The binder covered a surface of a DUF3887 domain-containing protein from Frateuria where a strand near the C-terminus lies alongside several helices. The strand offered backbone hydrogen bonds, and the helices offered hydrophobic side chains interspersed with acidic ones. All structures and binding effects described here were predicted by computation, and none was measured in an experiment.

Target sequence: MRTSTLLALSLACIASGPGHASALGDQCLALAPKFTEAFVSGDYAGAHRELDGFARAMASPESLKSDWADMNREFGAYVSHGKPVVFQDDGRDAFIRTPMTFARRTVTVQVVCSRDTHGRIGSLAFL

Starting minibinder, 64 residues: MSAFLVAFRHNPRAYLEYVVDGVTRTVRASDVSEDDVRRLPDGRVEYRHDGRWSEIVKHYAPPQ

Predicted starting complex, target first:
Amino acid sequence: MRTSTLLALSLACIASGPGHASALGDQCLALAPKFTEAFVSGDYAGAHRELDGFARAMASPESLKSDWADMNREFGAYVSHGKPVVFQDDGRDAFIRTPMTFARRTVTVQVVCSRDTHGRIGSLAFL
Amino acid sequence: MSAFLVAFRHNPRAYLEYVVDGVTRTVRASDVSEDDVRRLPDGRVEYRHDGRWSEIVKHYAPPQ
């Protein structure tokens, strides 16, 4: 009789969980609040570090600071931001949206992370 | 409904304008590798194409 040690890995349930199509989406869900919390707290260098090479070229810590000032002037003082949600995730690009409330308006912070840039943020918009 | 568009690479209608020998050219932002853009210490931003770097003068997407 062959004694087969059960090699049943606890990983038998490796099926993707509900609400996420890929590991990229999970990584991007973790990066989005890192960016947002740094940005709203005035850590513009920290926010900038979460960007890939394209976005880092299009923005600088100084330009992020200027954009933040402009937002607070146009939308009123920052109040809070909500939880990130996956808007779209096809495994190549993950779109994460976070509501952000100012005194006169709520906007959406959208970041897009790409597999091609190792899951870092390649697009950043406030909608 | 105005937006702050900081970097907009994943919009298929977004692009970069860059200058080659005094002539403005365009490239679709979604076709640009992160390794082919850079920000210089003086704040200028450049695009690498055909073994050369040219200054990016505009990045935008059409309004919806």

In the starting model, the binder's first strand paired with target L124 and F126, while side chains from other strands and loops gathered around target F54, A57 and M58. Each mutant was made from, and compared with, the best design so far, called the template. Mutations always refer to the binder.

## F4L+H10E

Binder F4 lay against target D67, D70, M71, F75 and F126, and binder H10 formed hydrogen bonds with target D93, S114 and S123. Replacing both sent computed binding sharply down. The mutant could not be placed reliably on the target. Leucine may have filled the aromatic site poorly, and glutamate may have been repelled by target D93, but the two effects could not be separated.

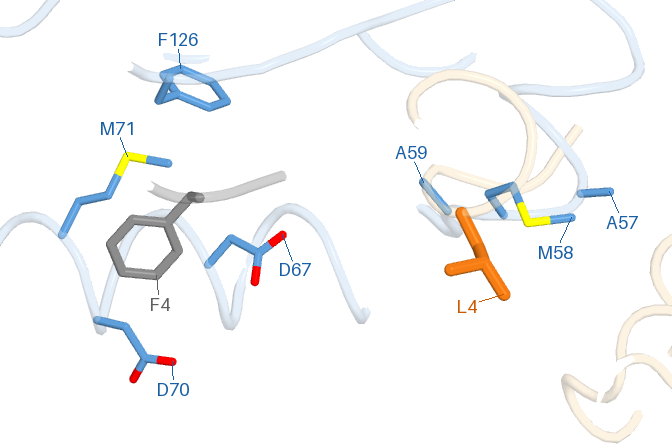
F4L laid onto the earlier design's pose near target D67, D70, M71 and F126, with the old side chain in gray, the new one in orange and target residues in blue. The close-ups each come from a single predicted structure, whose polar contacts are dashed; the discussion ignores those that don't recur across predictions.

## H10N

Asparagine replaced the loop histidine, which supplemented its hydrogen bonds by resting against target V112 and G122. This mutant came out behind in the prediction. N10 still reached target V112 and S123 but no longer bonded to D93 or S114, and neighboring binder R9 lost its links to target D52 and S114. The smaller amide probably could not span the polar groups that the imidazole had connected.

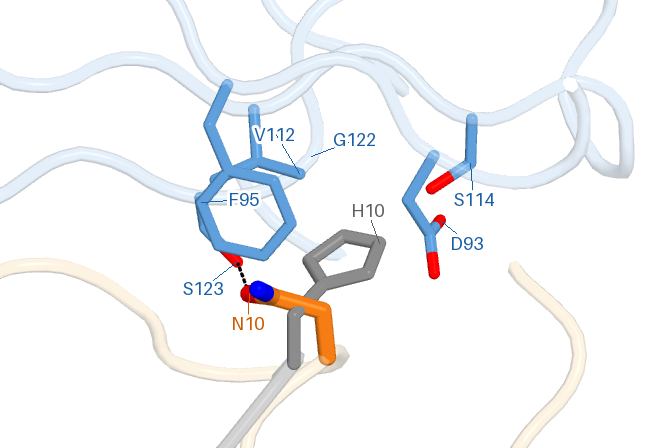
H10N among target D93, V112, S114 and S123.

## S2R+A3D

Near the binder's N-terminus, S2 only grazed target E74, F75 and R105, and A3 scarcely met target F126. Introducing two charges produced a predicted gain, and the mutant became the template. R2 formed a salt bridge with target E74 and a backbone hydrogen bond with R105, while D3 paired with the charge of target R105 and leaned on L127. Charge complementarity likely secured a loosely attached terminus, although neither mutation was tested alone.

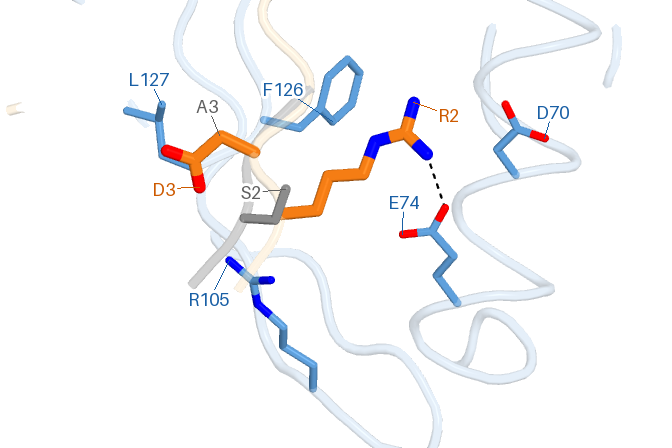
S2R+A3D with target D70, E74, R105 and L127.

## H10G

Glycine removed the H10 side chain, which in the new template touched target F95 as well as its earlier partners. The predicted loss was large, and no dependable bound arrangement emerged. Taken with the milder cost of asparagine, this suggested that the ring supplied both packing and hydrogen bonds. Glycine may also have loosened the loop.

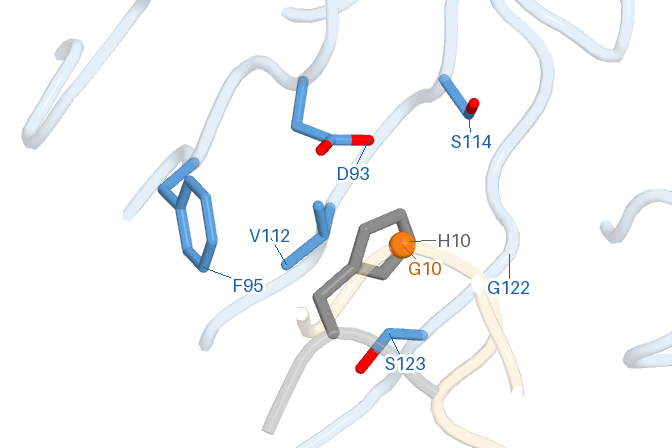
H10G beside target D93, F95, V112, S114 and S123.

## F8Q

Binder F8 sat in the loop after the first strand, in marginal contact with target F54 and S123. With glutamine there, computed binding went up, and the mutation was carried forward. Q8 itself only brushed target F54, S123, L124 and A125, while binder A29 regained contact with target F54. A polar residue may have suited a position with so little target packing, but the contacts gave no firm explanation.

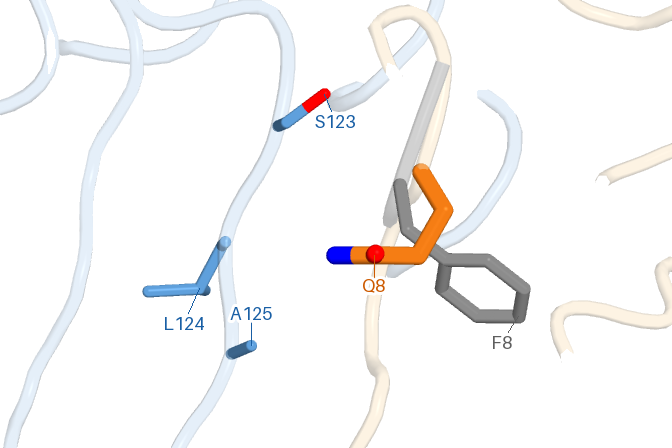
F8Q next to target S123, L124 and A125.

## V6L+A29V

Binder V6 shared a backbone hydrogen bond with target L124 and nestled against L124 and F126, while binder A29 met target F54 from a loop. Enlarging both was predicted to destabilize the complex severely. The new residues kept those contacts and L6 also reached target D67, but binder A7, R9 and V32 lost interactions with target M58, D116 and F54, respectively. Extra bulk at either position may have displaced the surrounding interface.

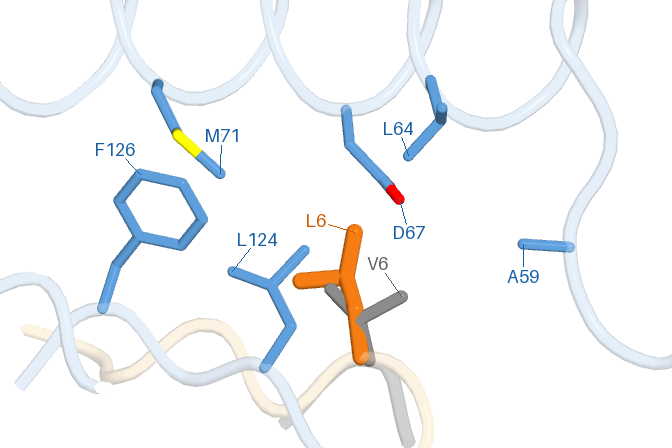
V6L with target D67, M71, L124 and F126.

## T26V

T26, in the binder's third strand, had no persistent contact with the target. Exchanging its hydroxyl for a methyl group left the mutant far behind in the prediction. The binder adopted a different pose, with V26 against target F87, Q88 and F95 and its backbone bonded to Q88. The added hydrophobic surface may have encouraged this poorer arrangement, so new contacts alone were no sign of improvement.

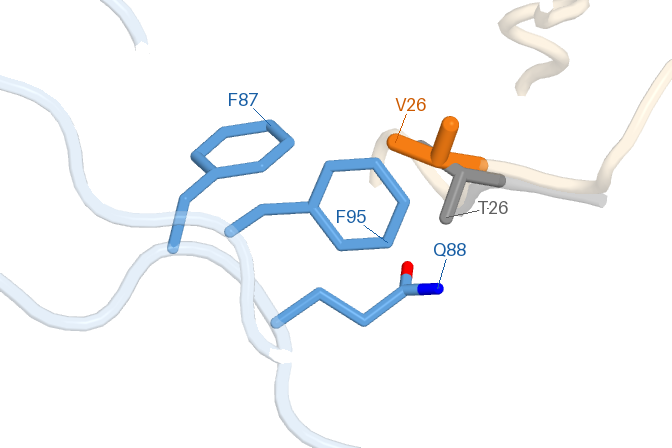
T26V near target F87, Q88 and F95, with the old binder laid onto the new pose.

## E34T

Binder loop residue E34 touched target G53 and T117 and hydrogen-bonded to the G53 backbone, but lay close to the like charge of target D52. Threonine left computed binding essentially unchanged and was not retained. T34 contacted target F54 and T117. Relief from repulsion may have offset the lost hydrogen bond.

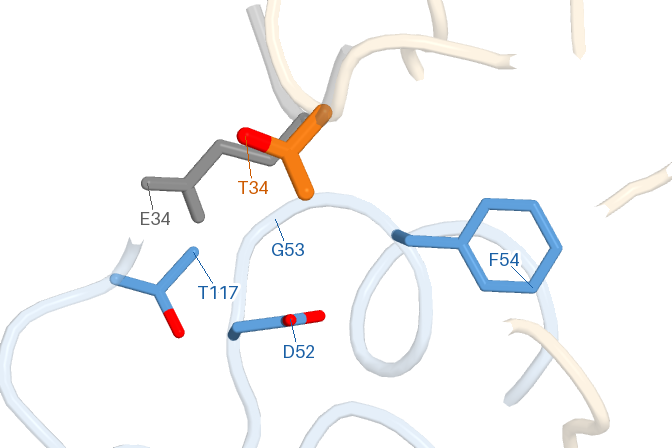
E34T beside target D52, G53, F54 and T117.

## A7F

The methyl group of binder A7 sat against target F54, A55 and M58, and its backbone paired with target L124. Phenylalanine caused a large predicted loss. The backbone pairing survived and F7 touched target L51, A55, A59 and G122 through L124, but binder H10 lost its hydrogen bond to target D93, and binder A29 and R39 parted from target F54 and S60. The ring apparently found room only at the expense of contacts elsewhere.

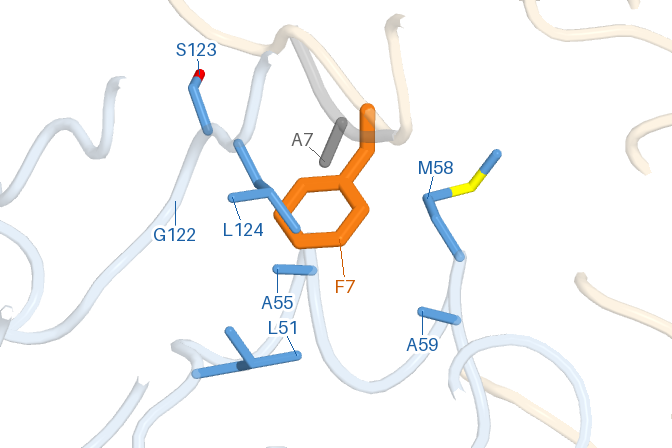
A7F among target L51, A55, M58, A59 and L124.

## E34V

Valine removed both the charge of binder E34 near target D52 and the group that bonded to target G53. The mutant came out about level in the prediction, so the template stood. V34 touched only target T117. With acidic, polar and hydrophobic residues performing alike, this position seemed to make little net contribution.

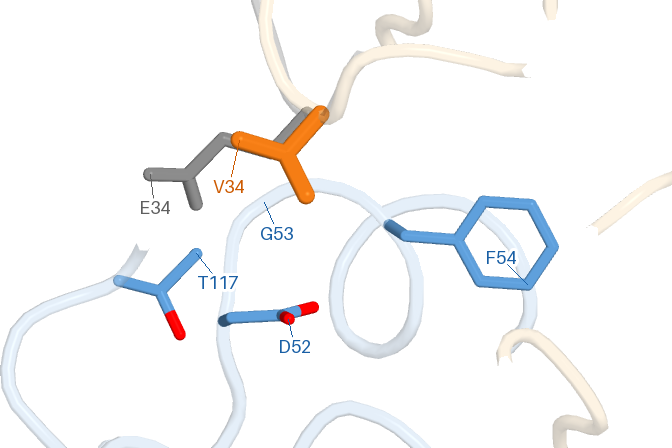
E34V with target D52, G53, F54 and T117.

## A7Y

Tyrosine took the place of binder A7 against target F54, A55 and M58. Computed binding went down steeply. Y7 contacted target M58, A59 and L124 and added a backbone hydrogen bond to S123. However, binder F4 lost its backbone pairing with target F126, and binder R2 and D3 lost interactions with target E74 and L127. The large side chain probably levered the start of the strand out of position.

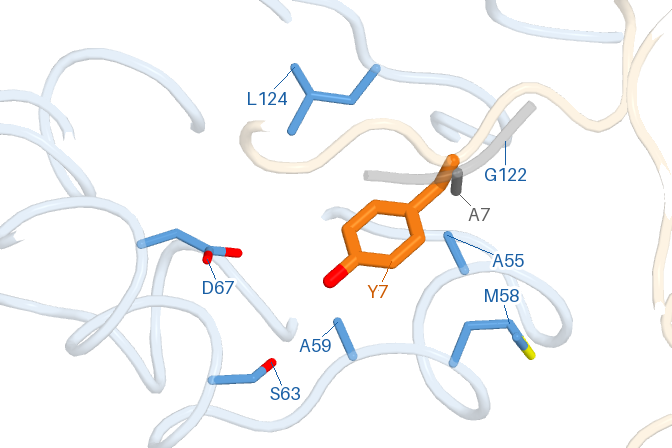
A7Y near target A55, M58, A59 and L124.

## V6D+L16K

Two hydrophobic binder residues were given charges: V6, which rested on target L124 and F126, and second-strand L16, which covered target F54 and M58. A heavy predicted loss followed, with no credible docking geometry. Burying a charge against nonpolar groups strips it of water without supplying a partner, and either mutation could have incurred that cost.

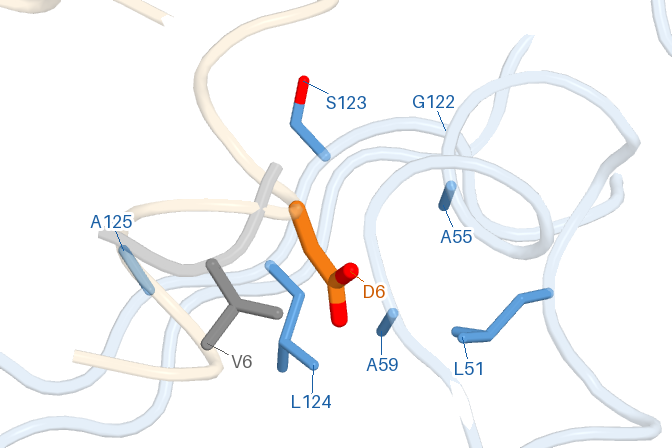
V6D laid onto the earlier design's pose, with target A55, S123, L124 and A125.

## R38F

R38, in the binder's fourth strand, made only glancing contact with target A57. Phenylalanine was predicted to destabilize the complex greatly, and the binder's placement became uncertain. The interface contacts did not account for this result, which may instead have reflected a role for the arginine in the binder's own structure.

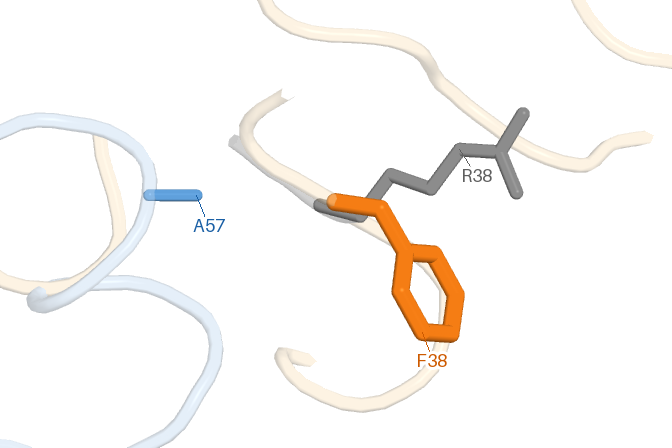
R38F laid onto the earlier design's pose beside target A57.

## A7L

Binder A7, tucked against target F54, A55 and M58, was changed to the branched, aliphatic leucine. The mutant finished far behind the template in the prediction. L7 touched target A55, M58 and L124, but binder M1, D3 and F4 lost contact with target R105, L127 and D67, respectively. Leucine thus disturbed distant contacts as both aromatic residues had, pointing to size as the shared problem.

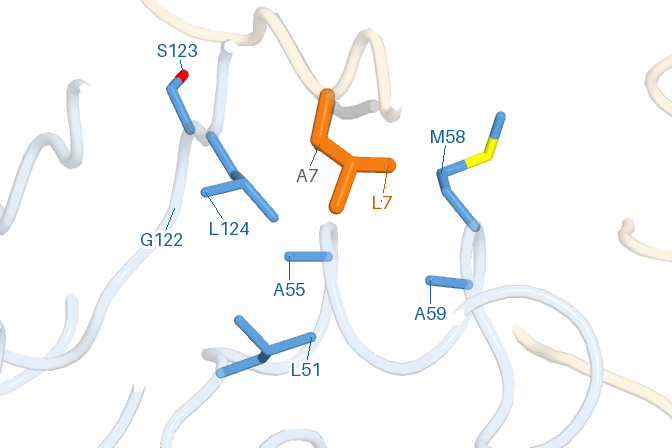
A7L among target A55, M58, S123 and L124.

## V45N

From the binder's fifth strand, V45 made a nonpolar contact with target A57. Computed binding went down with asparagine. N45 exchanged that packing for a hydrogen bond to the backbone of target A57. Because an amide can bond equally well to water, the new interaction probably did not repay the lost hydrophobic contact.

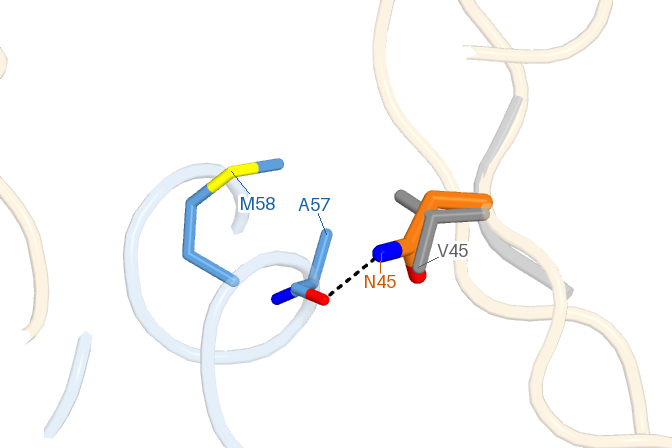
V45N next to target A57 and M58.

## R38G+R39Q

Adjacent binder arginines were replaced together. R38 hardly reached target A57, whereas R39 lay along target A57 and S60 and hydrogen-bonded to the backbone of A57 and A59. The result was a large predicted loss, without a well-defined complex. Glutamine may have been too short to preserve those bonds, and glycine may have weakened the strand, but their shares remained unresolved.

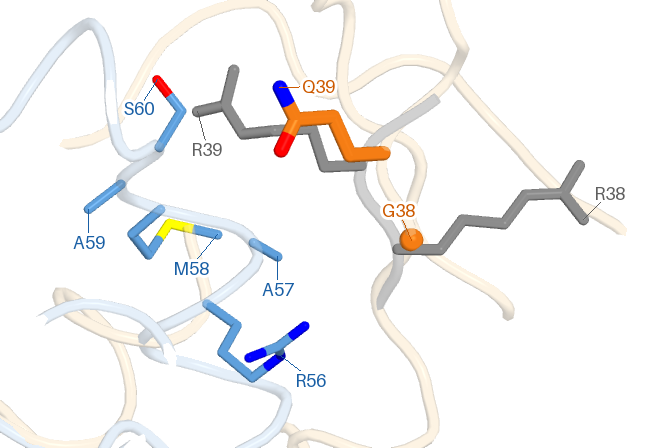
R38G+R39Q laid onto the earlier design's pose near target A57, A59 and S60.

## A61V

A61 lay in the binder's C-terminal loop and had no lasting contact with the target. Valine was predicted to stabilize the complex, and this mutant became the template. V61 made no steady contact either, so the interface did not explain the gain. An indirect effect on the binder's conformation was possible.

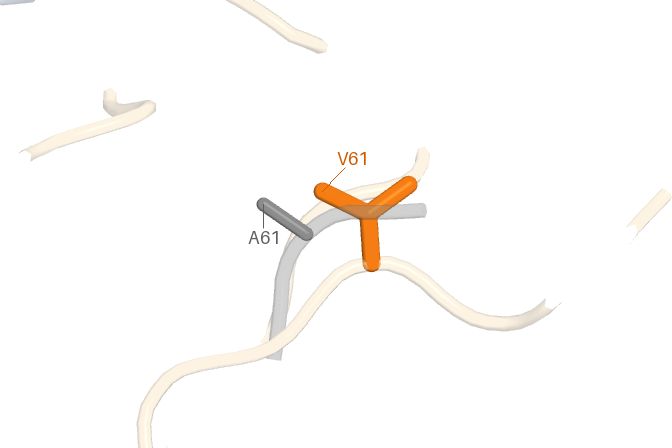
A61V, with no target residue close enough to be drawn.

## V37Y+V45W

Binder V37 abutted target F54 and A57, and binder V45 also rested on target A57. When both became aromatic, computed binding went far down. No trustworthy pose was obtained. One or both rings were probably too large for the space between the binder's strands and the target helix.

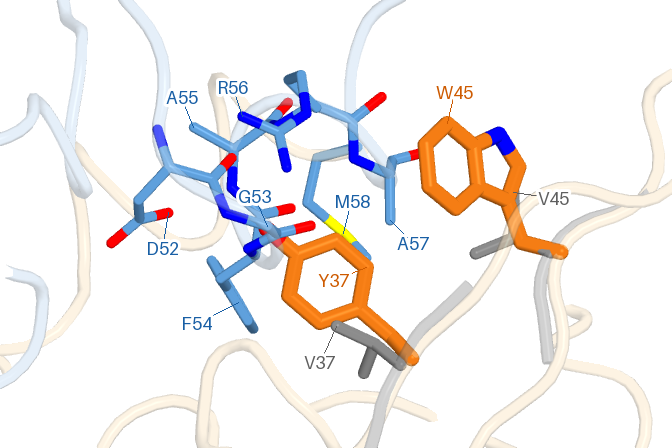
V37Y+V45W laid onto the earlier design's pose around target F54, A57 and M58.

## F4H+R39Y

Histidine replaced binder F4 in the site lined by target D67, D70, M71, F75 and F126, and tyrosine replaced binder R39 beside target A57 and S60. The pair came out behind by a wide margin in the prediction. H4 hydrogen-bonded to target D67 and stayed paired with F126, but no longer reached D70, M71 or F75. Y39 made only faint contact, and binder R2 and D3 lost their salt bridges to target D70 and R105. Either mutation could have driven the loss, which the new hydrogen bond evidently did not offset.

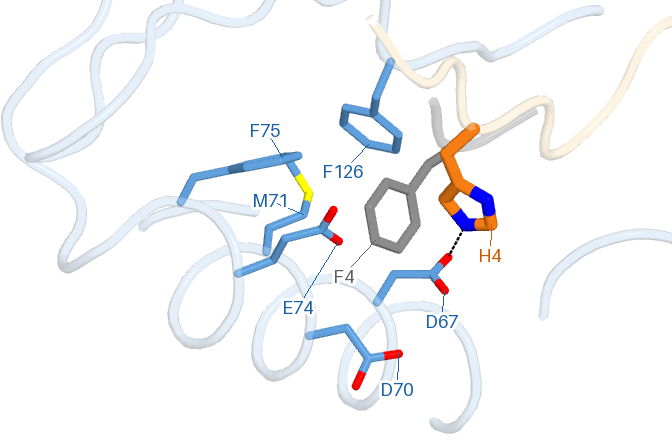
F4H with target D67, D70, M71, F75 and F126.

## The resulting interface

The best design carried S2R+A3D+F8Q+A61V and came out far ahead of the starting minibinder in the prediction, with a confidently modelled interface.

Final sequence: MRDFLVAQRHNPRAYLEYVVDGVTRTVRASDVSEDDVRRLPDGRVEYRHDGRWSEIVKHYVPPQ

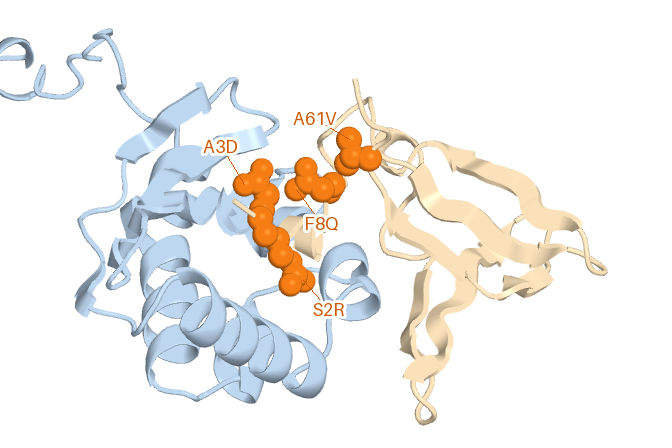
The whole final complex, with the target in pale blue, the binder in pale orange and the side chains that differ from the start as orange spheres.

The predictions favored a binder that preserved its strand pairing with target L124 and F126 and was refined around the margins. Along that strand, they preferred phenylalanine at binder position 4 against target M71, F75 and F126, and a compact valine at position 6, although both were changed only in double mutants. The clearest preferences were for a small alanine at position 7 and for histidine at position 10, linking target D93, S114 and S123.

Around target F54, A57 and M58, the favored design kept the modest hydrophobic side chains of binder L16, A29, V32, V37 and V45, together with binder H59 and the hydrogen bond from binder R39 to the target backbone. At the N-terminus, the predictions favored binder R2 and D3 together, facing target D70, E74 and R105. They also preferred binder Q8, T26, R38 and V61 despite little or no target contact, while position 34 tolerated both substitutions tried. The changes to avoid, by these predictions, were added bulk in closely fitted sites, charged or polar groups in place of hydrophobic contacts, and loss of the histidine ring at position 10.